# Engineering an antibody Fv against a bacterial Dabb family protein

The target is a bacterial protein of the Dabb family. The site is a helical surface running from Gln70 to Pro85, flanked by Lys11 in a loop and Asp89 in a strand. All structures and binding effects described here are inferred by computation, not observed in experiments.

Target sequence: MLEHIVLFRFKPETTAYTKQKIVEDLLALKGKVPSIIDISAGPNFSDRNQGYEYGLVVRFADRQGLDSYQVHPDHQHIVHDLIRPSLADILAVDYEFPN

Starting Fv: VH: EVQLVESGGGLVKPGGSLRLSCAASGYTISKYYMHWVRQAPGKGLEWIGYIGGEGGYKHYNEKFKTRFTISVDKAKNSAYLQMNSLRAEDTAVYYCTRVDYEVFSPDYWGQGTLVTVSS VL: DIQMTQSPSSLSASVGDRVTITCRASEDIGILLAWYQQKPGKVPKLLIYDTNNLHTGVPSRFSGTGSGTDYTLTISSLQPEDVATYFCQQSTSKPWTFGQGTKLEIK

Computed backbone of the complex, before any changes:
């Protein structure tokens, strides 16, 4: 099993609409990317957030599942056209764990 | 051994058209974005736009949107830049570049093809 | 459009020198700043992406730093093969824009 965790810090000018669209489009990947076991995303309500406003968690069976997700056209579109242009910063955590 | 090779440049009169080609090898273009960038003589680099490797997602610098069209042919592992209504200021070396989602910057560049627009 | 202003426009330095080149954006661009090296007669090469990440195969003497509107490329110990034009590029806002370049020479 593999957890792919991403935290987003958005630019000040990124609108609430854009943030919501990013979350909706990421969650919609569940039906488009076969390797996704589970996916969740949403606003970070922690006081200790260090400015990371949103989180994403995606679960895969293995690294091959993560690789196929990363190159999937619909994922690439969201990243290239929505996420990357809207970010001030990004932090990713990838780790494997027993089934 | 990622390689990008531009071709189709040359001399054209104002108002003319050219189609530039970008042949990719060492990777599958459908898995990456292709961008076009140009550099006029003695000038800086100027971004033209991009197309996703599957051909559906594209965006243009508004400066070129009405005259330039980017396309891909997955079967030929190639991208194209159609340039219409060419002007003297379009004289430049034209590059195709690869952009992957993680790097989010042109990571491989072709050698460029020269377009000269002159009466 | 976001304007990218580099300084200096050219510089000359000796082998072993620490060299710094700056890039200033007309508005906040966050982390999405890349640096390129273009040697005479060659195609551009990506050195650094996301402000401070070295691209594969780039020597560790190259580094990047910055945030907001101000970014710096540093060469910790200049080598003869580093003769090139260096330029920055932002990918935060479309159109993507490039700095005008800094020509680096030895001597």
């Amino acid at each position: 099993m593999l957890e792919h965790i991403v935290l987003f810090r958005f630019k000040p000018e990124t609108t609430a609409y854009t943030k919501q669209k990013i979350v909706e489009d990421l969650l919609a990947l569940k039906g488009k990317v076969p390797s996704i076991i589970d996916i969740s995303a949403g606003p970070n309500f922690s006081d200790r957030n260090q400015g990371y406003e949103y989180g994403l968690v995606v679960r895969f069976a293995d690294r091959q599942g993560l690789d196929s997700y990363q190159v999937h056209p619909d994922h690439q579109h969201i990243v290239h056209d929505l996420i990357r242009p809207s970010l001030a910063d990004i932090l990713a955590v990838d780790y494997e764990f027993p089934n | 051994e990622v390689q990008l090779v531009e071709s189709g440049g040359g001399l054209v009169k104002p108002g003319g058209s050219l189609r530039l080609s970008c042949a990719a090898s060492g990777y599958t273009i459908s898995k990456y974005y292709m961008h076009w960038v140009r550099q006029a003589p003695g000038k800086g680099l100027e971004w033209i736009g991009y197309i996703g490797g599957e051909g559906g997602y594209k965006h243009y610098n508004e400066k070129f949107k009405t005259r330039f069209t980017i396309s891909v042919d997955k079967a030929k592992n190639s991208a194209y830049l159609q340039m219409n209504s060419l002007r003297a200021e379009d004289t430049a070396v034209y590059y195709c570049t690869r952009v992957d989602y993680e790097v989010f910057s042109p990571d491989y560049w072709g050698q460029g093809t020269l377009v000269t627009v002159s009466s | 459009d976001i304007q990218m202003t580099q300084s200096p426009s050219s510089l000359s330095a000796s082998v072993g020198d620490r060299v710094t080149i700056t890039c200033r954006a007309s508005e906040d661009i966050g982390i999405l700043l890349a640096w390129y090296q273009q040697k005479p007669g060659k195609v551009p090469k990506l050195l650094i992406y996301d402000t401070n990440n070295l691209h594969t195969g780039v020597p560790s003497r190259f580094s990047g730093t910055g945030s907001g509107t101000d970014y710096t490329l540093t060469i910790s110990s200049l080598q003869p093969e580093d003769v090139a034009t260096y330029f920055c590029q932002q990918s935060t806002s479309k159109p993507w824009t490039f700095g005008q370049g800094t020509k680096l020479e030895i001597k």

The prefixes H: and L: mark the antibody's heavy and light chains, each numbered sequentially; unprefixed residues belong to the target. At the outset, H:Tyr33, H:Tyr50, H:Phe104 and L:Trp96 surround His80. H:Tyr57 and H:Tyr101 hydrogen-bond to Asp74 and Gln70, respectively, while L:Asp50 forms a salt bridge with Arg84 and L:Lys94 with Asp81. Each mutant is built from, and compared with, the running best, initially this Fv.

## H:Y33A and H:Y57L

If H:Y33A and H:Y57L are made, predicted binding is poorer. H:Tyr33 in CDR-H1 lies against Gln76 and His80, and H:Tyr57 in CDR-H2 touches His77 while bonding to Asp74. Alanine and leucine offer neither ring nor hydroxyl. The mutant cannot be placed reliably, so its contacts are unknown, and it is dropped.

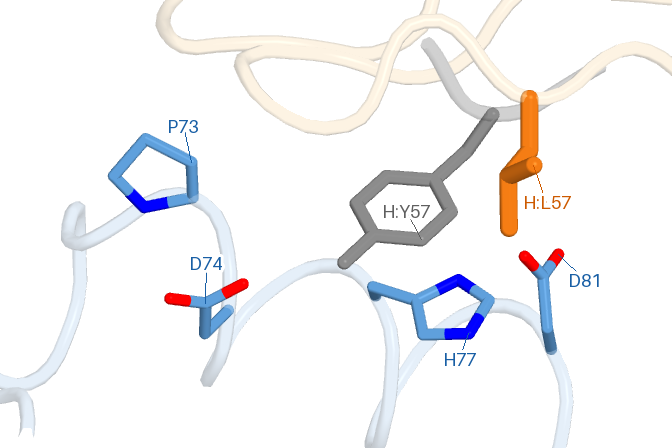
H:Y57L, overlaid on the earlier pose near Pro73, Asp74, His77 and Asp81, with the old side chain gray, the new one orange and target residues blue. In every panel, a dashed line is a polar contact in that particular model; some don't hold up in repeat predictions, and the text doesn't count them.

## H:Y57T

Per the model, H:Y57T probably impairs recognition of the target, and no dependable binding geometry emerges. Threonine keeps a hydroxyl but is presumably too short to reach Asp74 or cover His77 as tyrosine does. H:Tyr57 stays.

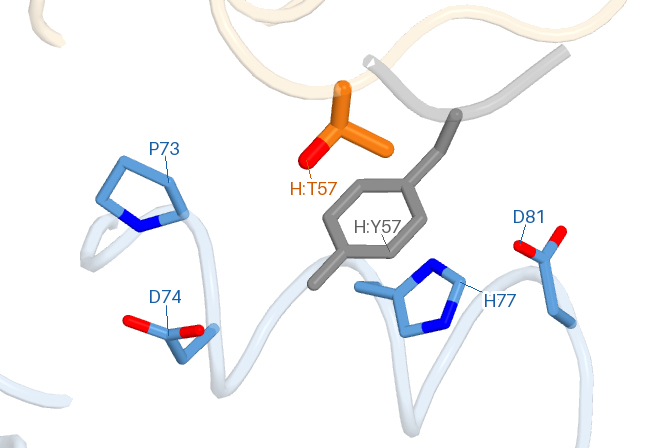
H:Y57T near Pro73, Asp74, His77 and Asp81.

## H:S105G

H:S105G has essentially no predicted effect. Neither serine nor glycine at this CDR-H3 position makes lasting contact with the target, so there is little to lose directly. Serine is retained.

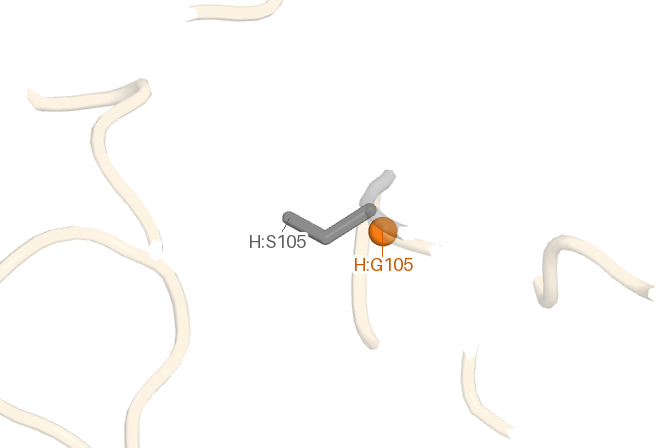
H:S105G, with no target residue close enough to draw.

## H:E54Q and L:L32Q

With H:E54Q and L:L32Q, the complex is predicted to be far tighter. H:Gln54 in CDR-H2 sheds a charge but still rests on Pro73. In CDR-L1, L:Leu32 only packs against Arg84, whereas glutamine also hydrogen-bonds to its side chain and backbone. Elsewhere, H:Tyr33 gains a bond to the Gln76 backbone and L:Lys94 to His80. The added bonds plausibly help, though the replacements' shares cannot be separated. This mutant becomes the running best.

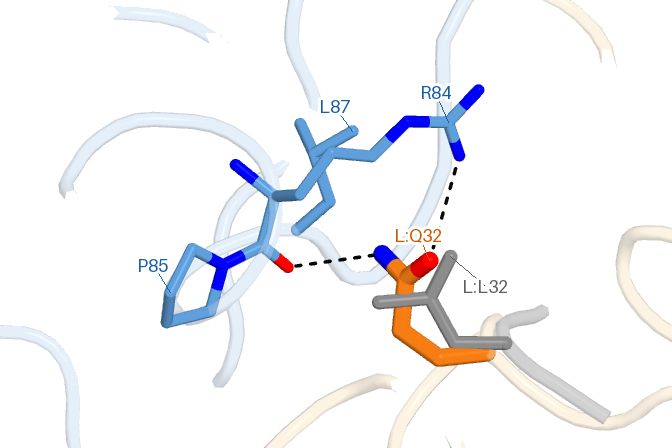
L:L32Q beside Arg84, Pro85 and Leu87.

## H:Y33F, H:Y101L, H:F104R and L:D50E

Predicted affinity after H:Y33F, H:Y101L, H:F104R and L:D50E stands far below that of the running best, and the orientation is uncertain. The heavy-chain replacements remove hydroxyls that bond to Gln76 and Gln70 and put a positive charge where H:Phe104 in CDR-H3 meets His80 and Arg84. L:D50E lengthens Arg84's salt-bridge partner in CDR-L2. Any could be responsible, and none is kept.

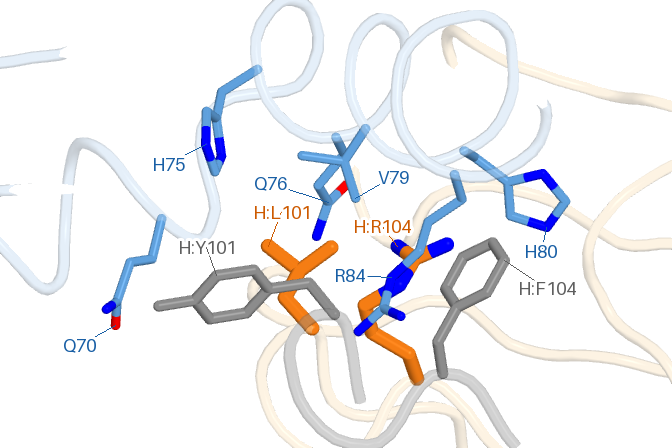
H:Y101L and H:F104R, overlaid on the earlier pose near Gln70, Val79, His80 and Arg84.

## H:Y33Q and L:T92Q

Together, H:Y33Q and L:T92Q amount to a predicted loss for binding. H:Gln33 bonds to His80 but abandons Gln76. In CDR-L3, L:Gln92 trades threonine's hydrogen bond to Lys11 for packing and a bond to the Pro85 backbone. The H:His35–His80 and H:Tyr50–Asp81 bonds also vanish, so the new contacts apparently fail to repay the old. The pair is discarded.

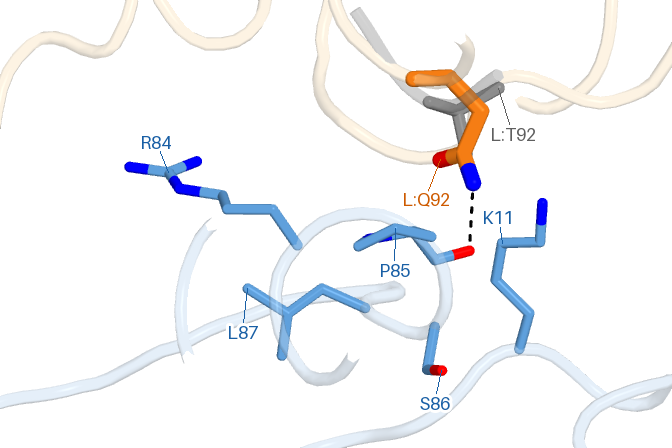
L:T92Q beside Lys11, Arg84 and Pro85.

## H:Y50I, H:Y57M, H:Y101E and H:V103L

If H:Y50I, H:Y57M, H:Y101E and H:V103L are combined, binding is expected to weaken. In CDR-H2, H:Ile50 only grazes His80 and loses Asp81, while H:Met57 packs against His77 and His80 but cannot keep the Asp74 bond. H:Glu101 retains only packing on Gln70, and H:Leu103 loses valine's faint contact with Arg84. Removing the tyrosines probably outweighs gains elsewhere, such as an L:Ser91–Arg84 bond. The running best stands.

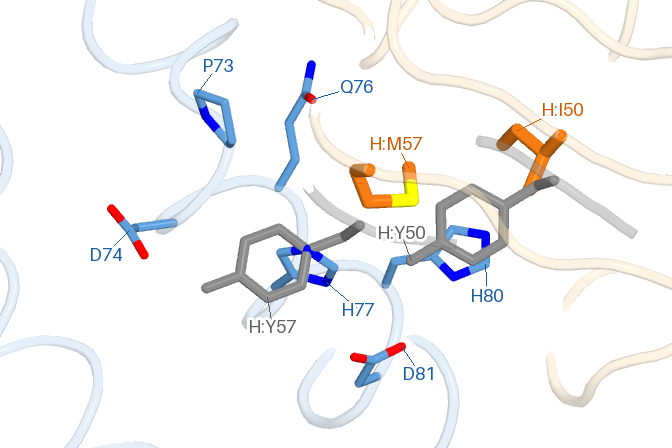
H:Y57M and H:Y50I near Asp74, His77, His80 and Asp81.

## H:Y50Q

Per the model, H:Y50Q severely impairs recognition, leaving no trustworthy pose. H:Tyr50 packs against His80 and Asp81 and bonds to the latter. Glutamine can form hydrogen bonds too, so the broad aromatic face is probably what is missed. Tyrosine stays.

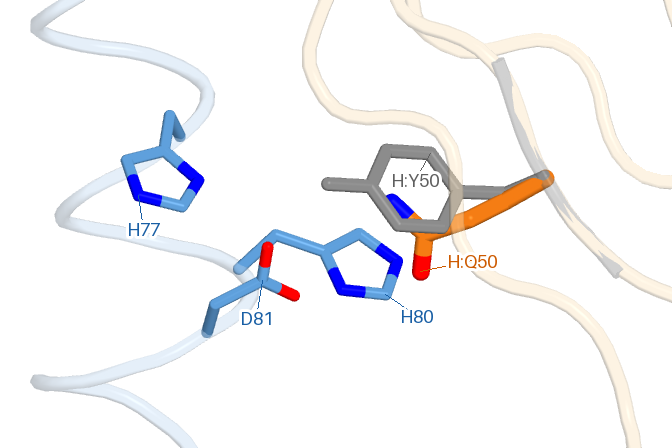
H:Y50Q, overlaid on the earlier pose near His77, His80 and Asp81.

## H:G56I

H:G56I is predicted to be favorable, although neither residue steadily touches the target here. L:Ile31 gains a backbone-to-backbone bond with Leu87, while several bonds, including H:His35–His80, disappear. Isoleucine may restrict the flexibility of CDR-H2, but the contacts do not explain the gain. This mutant is the new running best.

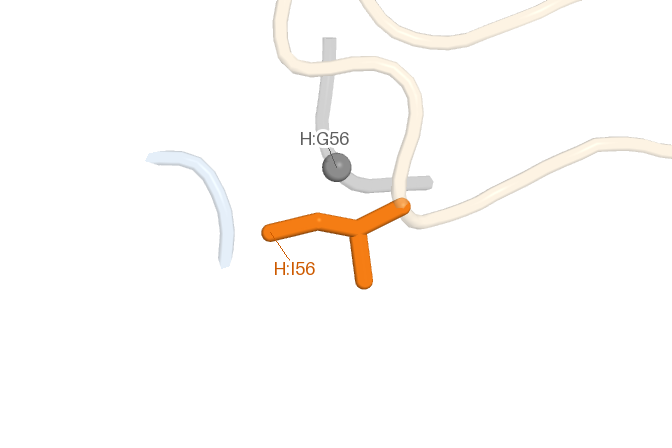
H:G56I, with no target residue near enough to show.

## L:T92S

The L:T92S variant is predicted to bind about as tightly as the running best. Serine preserves the hydrogen bond to Lys11 but loses one that threonine now makes to the Pro85 backbone. The methyl group seems dispensable, but the replacement is not adopted.

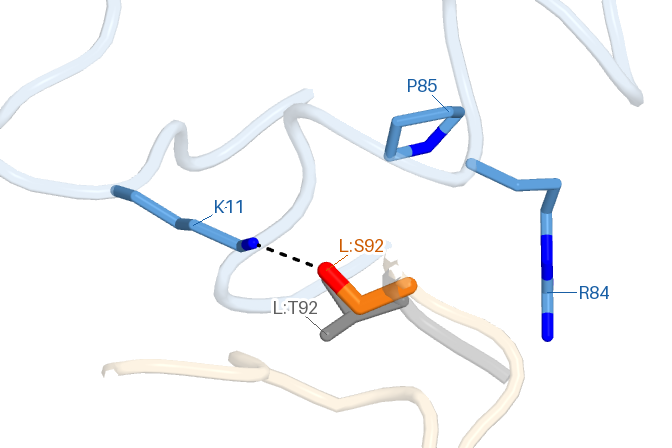
L:T92S beside Lys11, Arg84 and Pro85.

## H:S105G and L:T92S

Computed affinity after H:S105G and L:T92S together falls below that of the running best. H:Gly105 remains out of contact, and L:Ser92 holds Lys11 but not Pro85. L:Ile31 leaves Leu87 and bonds to the Ala88 backbone instead. These shifts give no clear cause, but replacements that look harmless separately need not be harmless together. The pair is set aside.

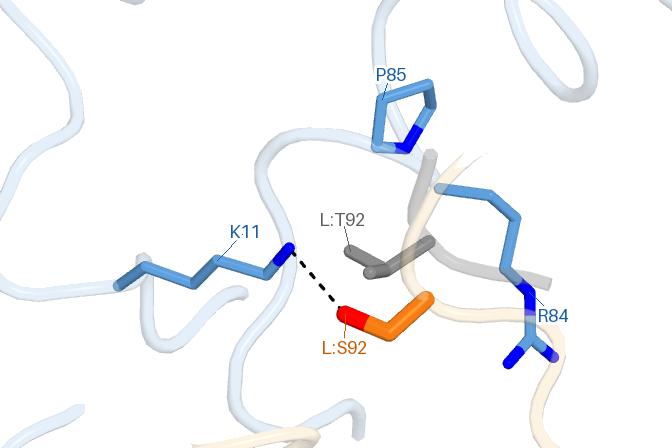
L:T92S in the combined mutant, near Lys11, Arg84 and Pro85.

## L:Q32D

L:Q32D counts as a predicted loss. Aspartate forms a salt bridge with Arg84 but gives up glutamine's packing against it, and L:Ile31 loses Leu87. The side chain is probably too short, with charge pairing a poor substitute for surface contact. Glutamine remains.

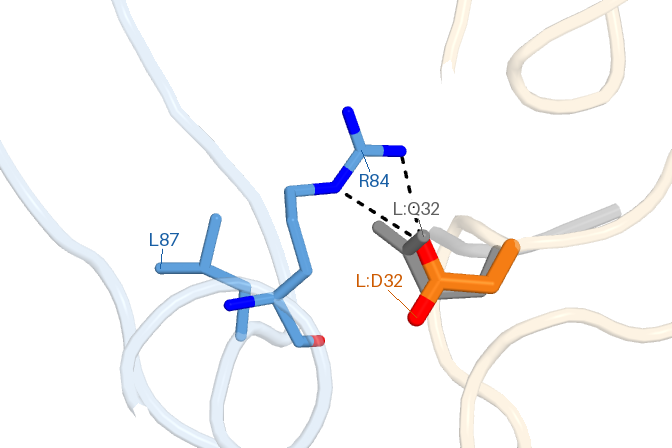
L:Q32D beside Arg84 and Leu87.

## H:E102D and L:Q32L

If H:E102D and L:Q32L are made, binding is likely to be much poorer. H:Asp102 in CDR-H3 keeps the backbone bond to Arg84. L:Leu32 packs against that arginine but cannot hydrogen-bond to it, and the L:Ile31–Leu87 and L:Thr92–Lys11 contacts disappear. A loosened light-chain grip is a reasonable explanation, though the heavy-chain replacement may contribute. Neither is kept.

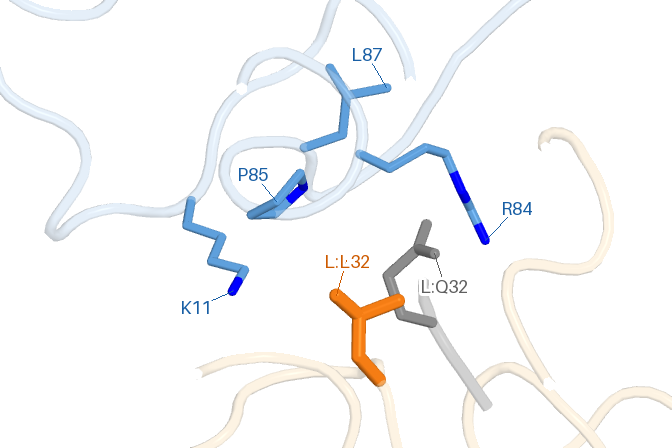
L:Q32L near Lys11, Arg84, Pro85 and Leu87.

## H:E102N, H:P106M, L:I29V and L:T92S

Per the model, H:E102N, H:P106M, L:I29V and L:T92S probably enhance recognition. H:Asn102 preserves the backbone bond to Arg84, and H:Met106 in CDR-H3, like proline before it, makes no steady contact. L:Val29 in CDR-L1 brushes Leu87 as well as Lys11, and L:Ser92 keeps threonine's bonds to Lys11 and Pro85. Such similar contacts leave the gain unexplained. All four replacements enter the running best.

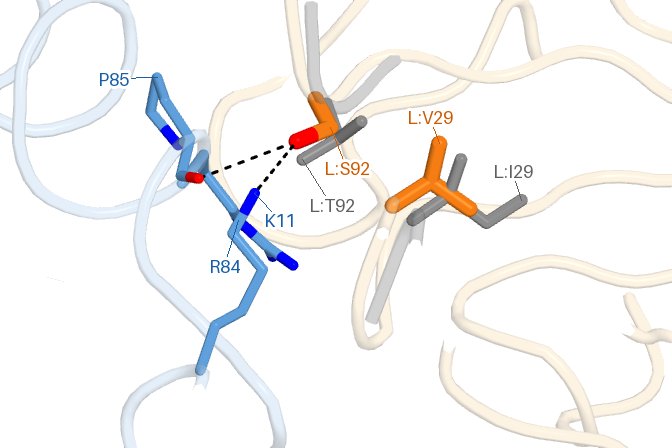
L:T92S and L:I29V near Lys11, Arg84 and Pro85.

## H:Y33E and L:Q32F

The pairing of H:Y33E and L:Q32F is computed to be favorable. H:Glu33 exchanges tyrosine's packing on Gln76 and His80 for a hydrogen bond to His80, and H:Tyr50 switches its bond from Asp81 to that histidine. L:Phe32 loses the Arg84 bond but spreads across Arg84, Leu87 and Ile90. An aromatic ring suits both an arginine's flat face and aliphatic neighbors, which may compensate, although neither replacement is tested alone. Both are carried forward.

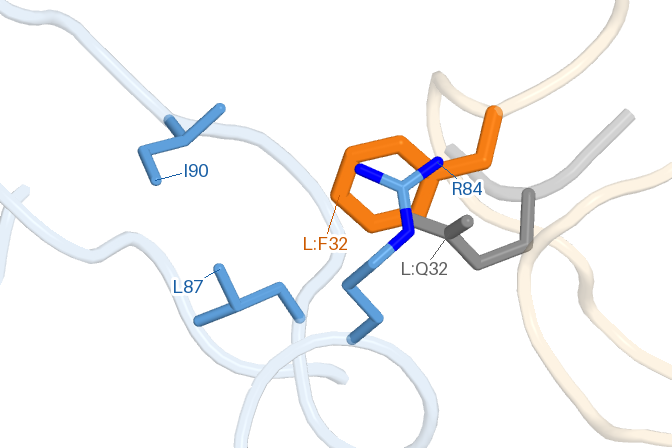
L:Q32F beside Arg84, Leu87 and Ile90.

## H:Y50W and L:F32E

With H:Y50W and L:F32E, the modelled complex is about as tight as the running best. H:Trp50 loses the bond to His80 but still packs against it. L:Glu32 gives up Leu87 and Ile90, yet, unlike the shorter aspartate, both packs against Arg84 and forms a salt bridge. Gains and losses may cancel. The running best is unchanged.

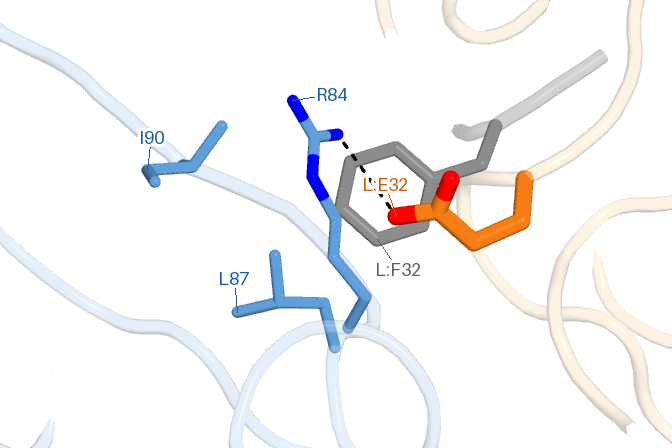
L:F32E beside Arg84, Leu87 and Ile90.

## H:G52R and L:F32L

Predicted affinity after H:G52R and L:F32L stands far below that of the running best. In CDR-H2, glycine only skims Gln76, whereas arginine packs against it and bonds to its backbone. However, the H:Tyr50–His80 bond and H:Gln54–Val71 packing are lost, and L:Leu32 reaches Arg84 but not Leu87 or Ile90. Crowding by arginine, reduced coverage by leucine, or both could be responsible. The mutant is dropped.

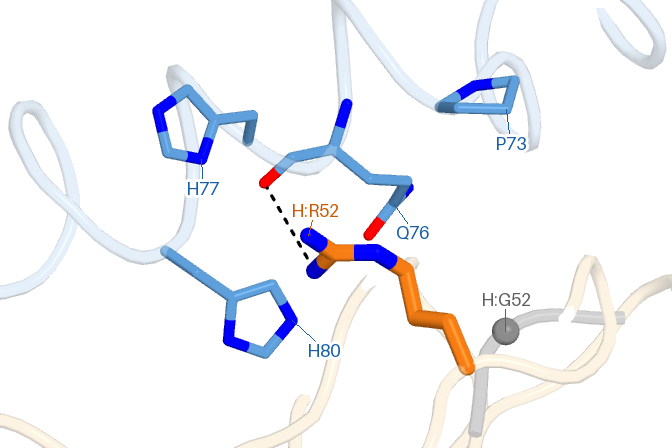
H:G52R near Pro73, Gln76, His77 and His80.

## L:V29I

L:V29I is a predicted non-event for binding. Both side chains make only glancing contact with Lys11, which suggests that L:I29V contributed little to the earlier combined gain. Valine stays.

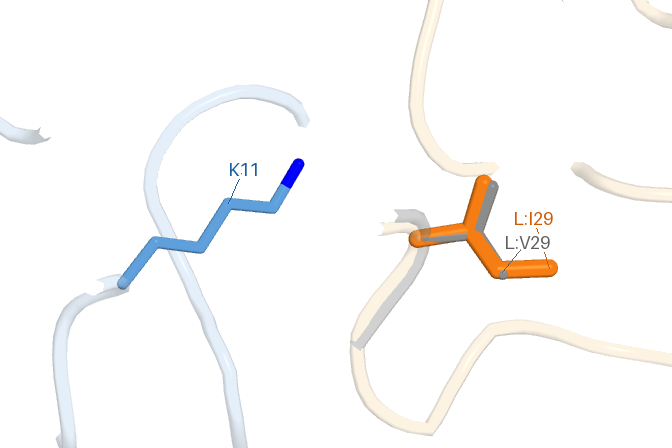
L:V29I near Lys11.

## The overall best design

The best design carries H:Y33E, H:E54Q, H:G56I, H:E102N, H:P106M, L:I29V, L:L32F and L:T92S. It is predicted to bind far better than the starting Fv, with a confidently modelled interface.

Final Fv: VH: EVQLVESGGGLVKPGGSLRLSCAASGYTISKYEMHWVRQAPGKGLEWIGYIGGQGIYKHYNEKFKTRFTISVDKAKNSAYLQMNSLRAEDTAVYYCTRVDYNVFSMDYWGQGTLVTVSS VL: DIQMTQSPSSLSASVGDRVTITCRASEDVGIFLAWYQQKPGKVPKLLIYDTNNLHTGVPSRFSGTGSGTDYTLTISSLQPEDVATYFCQQSSSKPWTFGQGTKLEIK

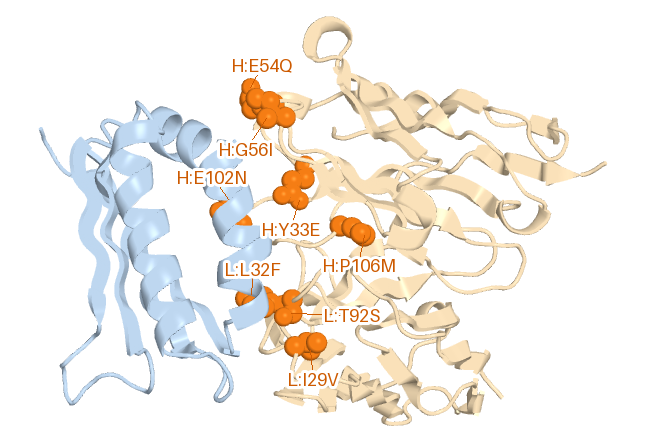
The whole final complex, with the target pale blue, the binder pale orange and side chains that differ from the start as orange spheres.

## What the target asks of a binder

Along the helical surface, the predictions favor aromatic side chains. H:Tyr50 covers His80, H:Tyr57 spans Pro73, Gln76 and His77 and bonds to Asp81, H:Tyr101 meets Gln70, Val71 and Gln76, and H:Phe104 lies against Val79, His80 and Arg84. The evidence is firmest at H:50 and H:57, where single replacements isolate the effect. Around these rings, H:Glu33 bonds to His80, L:Lys94 pairs with Asp81, and H:Gln54 and H:Ile56 rest on Val71 and Pro73.

At L:32, the predictions favor a side chain that packs against Arg84 and offers something more: a hydrogen bond from glutamine, a salt bridge from glutamate, or phenylalanine's reach to Leu87 and Ile90. A small hydroxyl-bearing residue at L:92 suits Lys11, while L:Ser91 bonds to Arg84 and L:Ile31 to the Ala88 backbone.

The predictions argue against non-aromatic replacements at H:50 and H:57, against aspartate at L:32 and, less directly, against leucine there. They also advise judging each combination afresh, since a new contact often comes at the cost of others nearby.